The target was a thioesterase from Haloferacaceae.

Target sequence: MSFVTEVEVRFRDHDSFGHVNNAVYATYCEQARVGYFEKVMGVPLSDPHIVVAHLELDYRAPIEGVGTAEVKVEAGEIGGKSFPLYYEISYEGEVVATGETVQVAMDEAGRPTRVPDSWREAIAAHP

Starting nanobody binder, numbered sequentially along the chain: QVQLQESGGGLVQAGGSLRLSCAASGNTRGLRERGWYRQAPGKEREFVAAIYLLGSTKYADSVKGRFTISRDNAKNTVYLQMNSLKPEDTAVYYCASGYGRYWGQGTQVTVSS

All structures and outcomes here were predicted by a model, not measured, and real binding may differ.

## Variant 1: Y52D

The first swap, Y52D in the binder's CDR2, was predicted to be severely damaging. The tyrosine had lain against the target's E88, V95 and T98, and with aspartate the model could not place the binder reliably. Aspartate offers little surface for packing and would bring a negative charge near the target's E88, and either could have contributed. The starting design stayed.

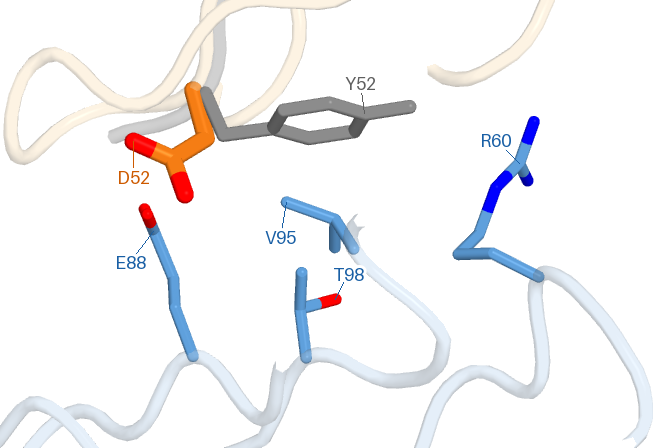
Y52D overlaid on the earlier pose, with the old side chain gray, the new one orange and the target's R60, E88, V95 and T98 blue. These views use one predicted model apiece and draw its polar contacts as dashes; the discussion ignores those that don't recur across predictions.

## Variant 2: L53S and S56T

With L53S and S56T together in CDR2, predicted affinity decreased. The binder's L53 had rested on the target's Y86, while its S56 hydrogen-bonded to the target's K72 and E88. Both also made backbone hydrogen bonds with that glutamate. The variant had no dependable pose. Lost leucine packing or crowding by threonine's extra methyl might explain this, but the two could not be separated. Neither swap was kept.

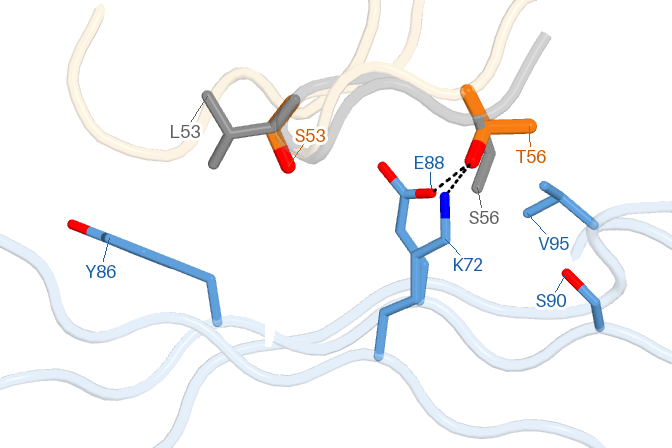
L53S and S56T beside the target's K72, Y86 and E88.

## Variant 3: L54H

L54H, also in CDR2, made the nanobody far less likely to bind, by the model. The leucine had nestled among the target's strand residues K72, V73, E74, Y86, Y87 and E88, with a backbone hydrogen bond to E88. Histidine left the binder's position uncertain, perhaps because a flat, polar ring fitted poorly where a branched hydrocarbon had sat. Leucine stayed.

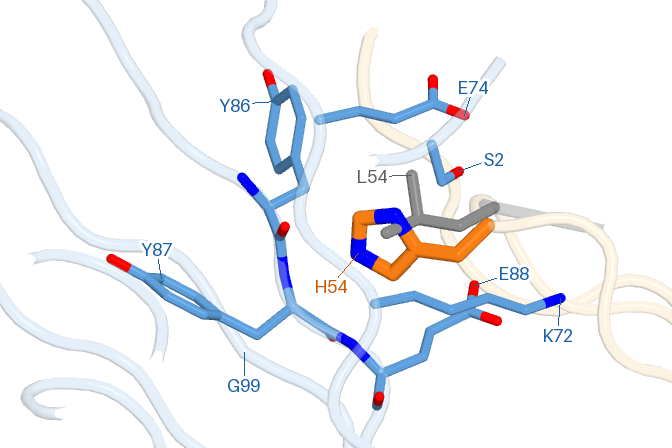
L54H overlaid on the earlier pose, near the target's K72, E74, Y86 and E88.

## Variant 4: K58R

The CDR2 swap K58R was predicted to be tolerated, with essentially no change. The lysine had only brushed the target's E94. Arginine put its positive charge near the target's R60, while the binder's K64 gained a salt bridge to the target's E94. Repulsion and attraction may have cancelled, and the swap was not carried forward.

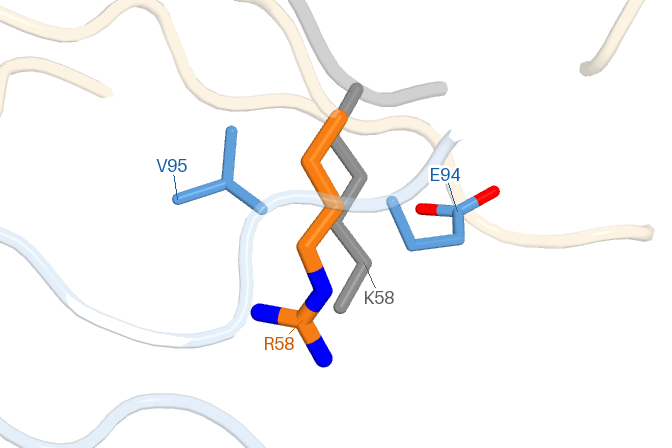
K58R with the target's E94 and V95.

## Variant 5: L54E

For L54E, predicted affinity decreased sharply. The leucine's snug fit against the target's strands gave way to no trustworthy pose. Charged neighbors did not make this a good place for a charge: glutamate probably lost nonpolar packing and may also have been repelled by the target's E74 and E88. The starting design stood.

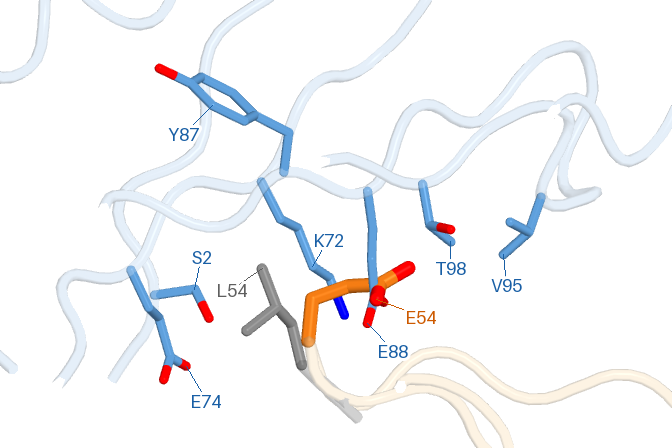
L54E overlaid on the earlier pose, near the target's K72, E74 and E88.

## Variant 6: R32F

In CDR1, R32F was predicted to be damaging. The arginine had formed salt bridges with the target's E56, D58 and E100 and leaned on its T98. With phenylalanine, the model found no convincing arrangement. An uncharged ring cannot pair with carboxylates, so this acidic patch probably lost the partner it needed. Arginine was retained.

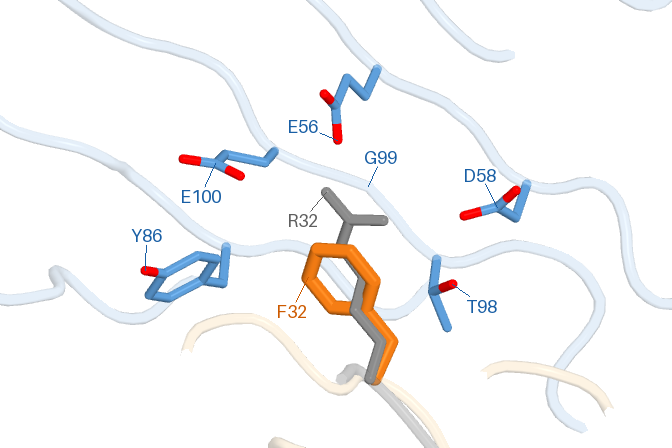
R32F facing the target's E56, D58, T98 and E100.

## Variant 7: L54Y

By the model, the variant carrying L54Y was much less likely to bind. Leucine's contacts around the target's Y86 and Y87 again gave way to an unresolved pose. Tyrosine has ample nonpolar surface, so the result suggested that size and shape mattered here as well as polarity. The swap was dropped.

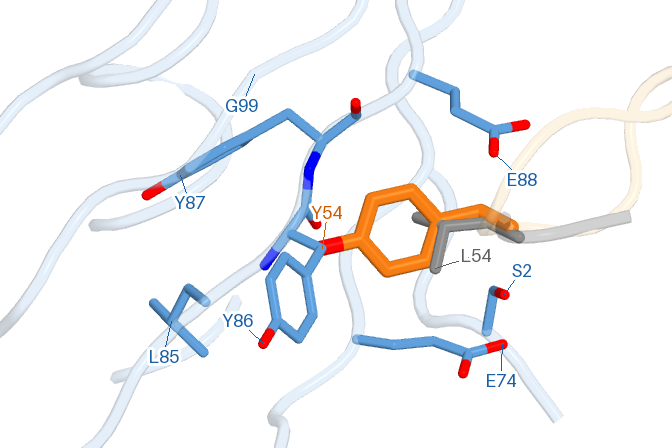
L54Y overlaid on the earlier pose, near the target's E74, Y86, Y87 and E88.

## Variant 8: Y99N

Y99N, in CDR3, was predicted to be advantageous. The tyrosine had lain across the target's D58 and R60 and hydrogen-bonded to its T98. Asparagine instead hydrogen-bonded directly to D58 and R60. Its amide can both donate and accept, which plausibly suited neighboring residues of opposite charge. This became the best design so far.

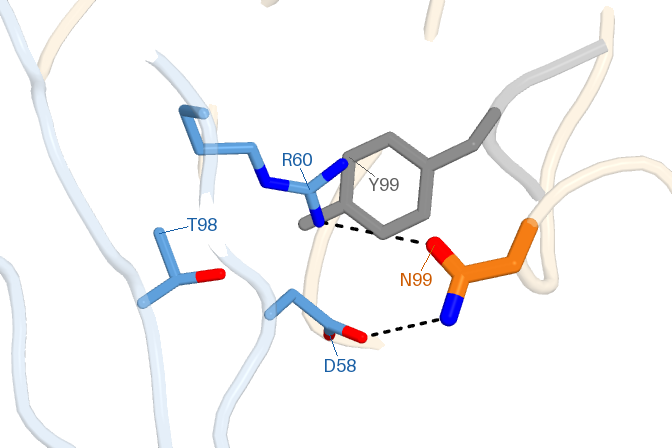
Y99N with the target's D58, R60 and T98.

## Variant 9: Y52L

Predicted affinity decreased steeply with Y52L. In the best design so far, the binder's tyrosine covered the target's R60 as well as E88, V95 and T98, whereas leucine yielded no reliable pose. Taken with the aspartate variant, this suggested a need for tyrosine's broad ring, and possibly its hydroxyl, that hydrophobicity alone could not meet. Tyrosine stayed.

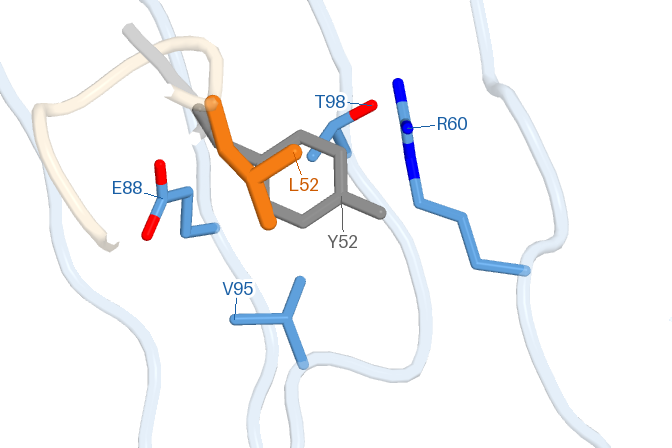
Y52L with the target's R60, E88, V95 and T98.

## Variant 10: R29F and R32Y

The CDR1 pair R29F and R32Y left the nanobody less likely to bind, by the model. The binder's R29 had made a salt bridge to the target's E77, while F29 only grazed the target's E100. At position 32, tyrosine hydrogen-bonded to the target's E56 and E100 and touched its Y86, replacing arginine's salt bridges to the acidic patch. The binder's N99 also lost its bond to the target's D58. Neutral contacts were probably a poor trade for charge pairs, though neither swap could be singled out. Both were discarded.

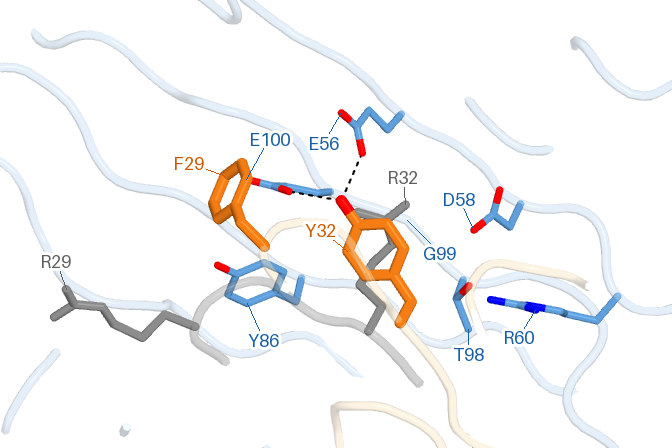
R29F and R32Y near the target's E56, D58, Y86 and E100.

## Variant 11: T57L

T57L, in CDR2, was predicted to be tolerated, neither helping nor hurting. Threonine had scarcely reached the target's V95, and leucine made no lasting contact, so there seemed little to lose here. The hydrogen bond from the binder's N99 to the target's D58 disappeared without evident cost. The best design so far was unchanged.

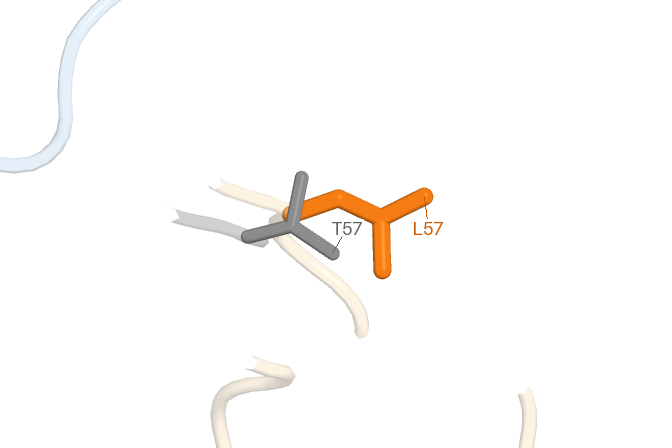
T57L, with no target residue near enough to be drawn.

## Variant 12: K58S

With K58S, predicted affinity increased. The lysine had by now been hydrogen-bonding to the backbone of the target's R60, whereas serine only lightly touched the target's V95. Those contacts did not explain the gain. One possibility was relief from a positive charge near the target's R60, a charge the earlier arginine swap had preserved. Serine joined N99 in the best design so far.

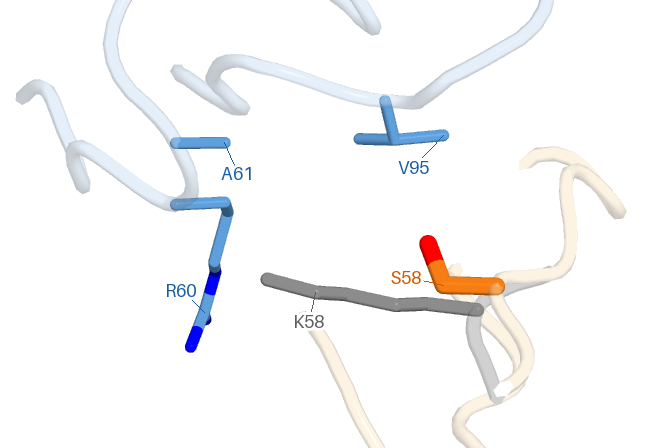
K58S with the target's R60, A61 and V95.

## Variant 13: N99A

The CDR3 swap N99A was predicted to be damaging. Asparagine's hydrogen bonds to the target's D58 and R60 vanished, and alanine made no persistent contact in their place. The earlier gain therefore seemed to owe something to the amide itself, beyond the removal of a bulky tyrosine. Asparagine was kept.

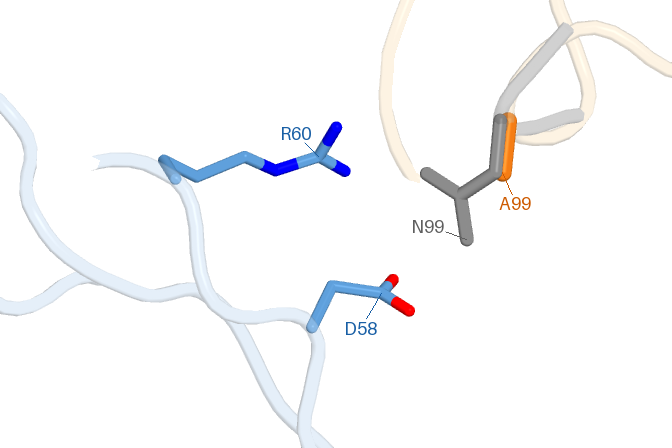
N99A with the target's D58 and R60.

## Variant 14: Y52F and L54P

Combining Y52F and L54P in CDR2 made binding far less likely, by the model. Both original residues had packed extensively against the target, and the variant had no credible pose. Phenylalanine kept the ring but lacked the hydroxyl. Proline restricts the backbone and has no amide hydrogen, so it may have disrupted the backbone bond to the target's E88. The effect of phenylalanine alone remained unknown, and neither swap was kept.

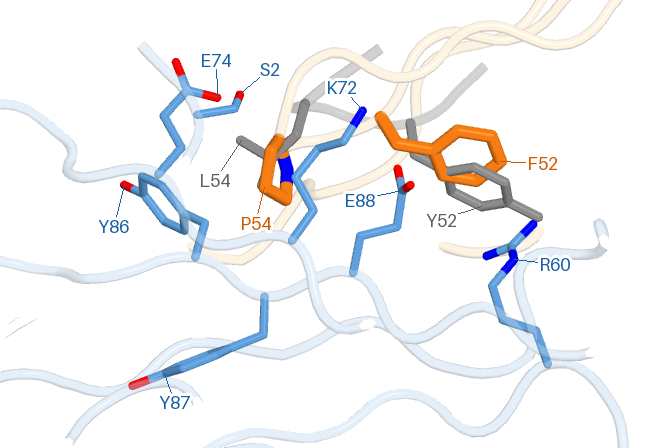
Y52F and L54P near the target's R60, K72, Y86 and E88.

## Variant 15: L54N

L54N was predicted to be highly damaging. Leucine's packing among the target's strands was once more replaced by an uncertain pose. Asparagine is roughly leucine's size but polar, so the site appeared to want nonpolar character as well as the right bulk. The best design so far kept its leucine.

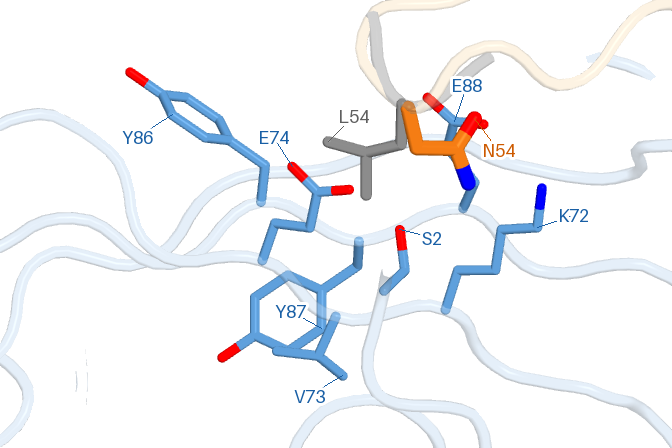
L54N overlaid on the earlier pose, near the target's K72, V73, E74 and Y86.

## Variant 16: R34M and T57I

R34M in CDR1 and T57I in CDR2 together increased predicted affinity. Position 34 had no stable target contact before or after, and isoleucine lost threonine's faint touch on the target's V95. Elsewhere, the binder's R32 gained packing and a hydrogen bond with the target's T98, while the binder's E33 drew near the like-charged target D58. The binder's R29 and N99 lost their links to the target's E77 and D58, respectively. These mixed changes gave no clear explanation, though the loops may have settled differently. Both swaps entered the best design so far, their separate contributions unknown.

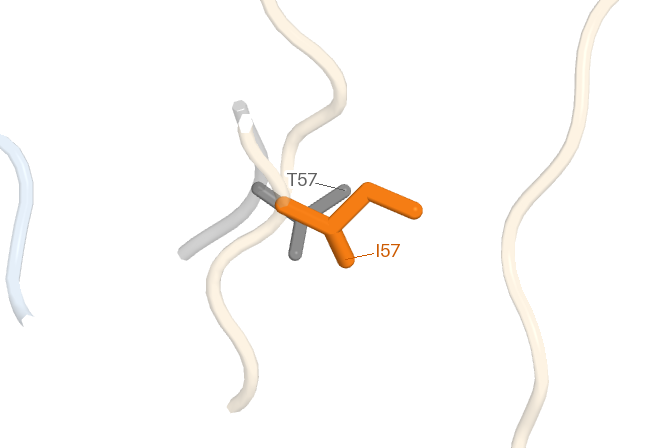
T57I, with no target residue close enough to show.

## Variant 17: E33Q and R101E

With E33Q in CDR1 and R101E in CDR3, predicted affinity decreased greatly. Glutamine avoided the like-charge encounter with the target's D58, but reduced a salt bridge with the target's R60 to a hydrogen bond. Position 101 made no consistent contact either way. The binder's N99 regained its bond to the target's D58, while its S58 lost one to the target's E94. The lost salt bridge may have mattered, as may extra negative charge facing an acidic target, but neither swap was isolated. Both were dropped.

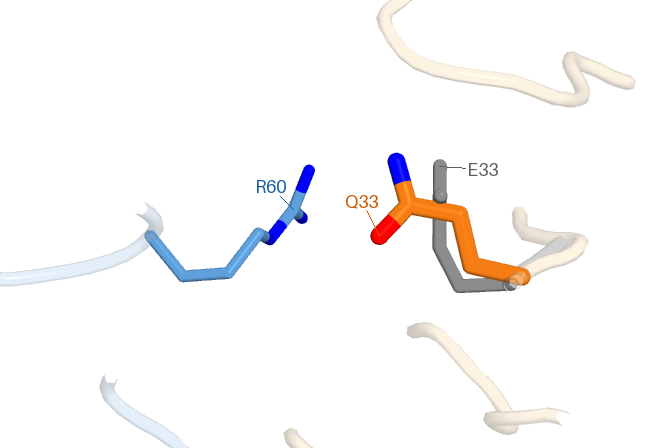
E33Q beside the target's R60.

## What the predictions favored

The best design overall carried R34M, T57I, K58S and Y99N. It had a confidently modelled interface and was predicted to be far more likely to bind than the start.

Final sequence: QVQLQESGGGLVQAGGSLRLSCAASGNTRGLREMGWYRQAPGKEREFVAAIYLLGSISYADSVKGRFTISRDNAKNTVYLQMNSLKPEDTAVYYCASGNGRYWGQGTQVTVSS

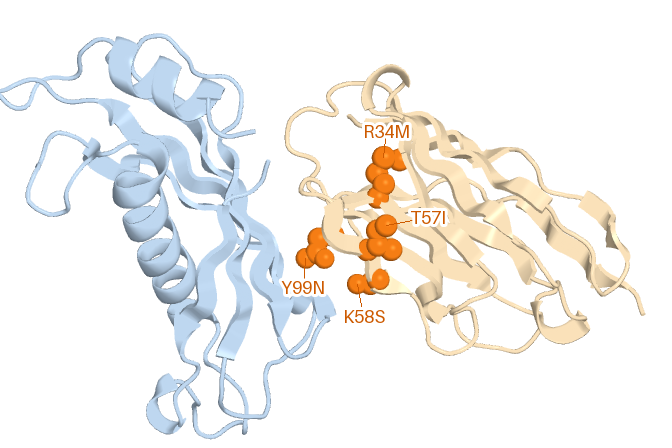
The whole final complex, with the target pale blue, the binder pale orange and side chains that differ from the start as orange spheres.

The predictions favored an intact CDR2 core against the target's strands. The binder's position 54 wanted leucine, with every aromatic, polar or charged replacement tried faring much worse. Position 52 wanted tyrosine over aspartate or leucine, spanning the target's R60, E88, V95 and T98. The binder's L53 and S56, changed only together, held the target's Y86, K72 and E88.

Around that core, the model favored arginine at binder position 32, rather than an aromatic ring, to pair with the target's E56 and D58. Near the target's R60 it preferred asparagine at 99, small uncharged serine at 58 and, less certainly, glutamate at 33. Methionine at 34 and isoleucine at 57 helped as a pair without steady target contact. The changes to avoid, by these predictions, were those that disturbed the CDR2 packing or removed the charged and polar partners of the target's E56, D58 and R60.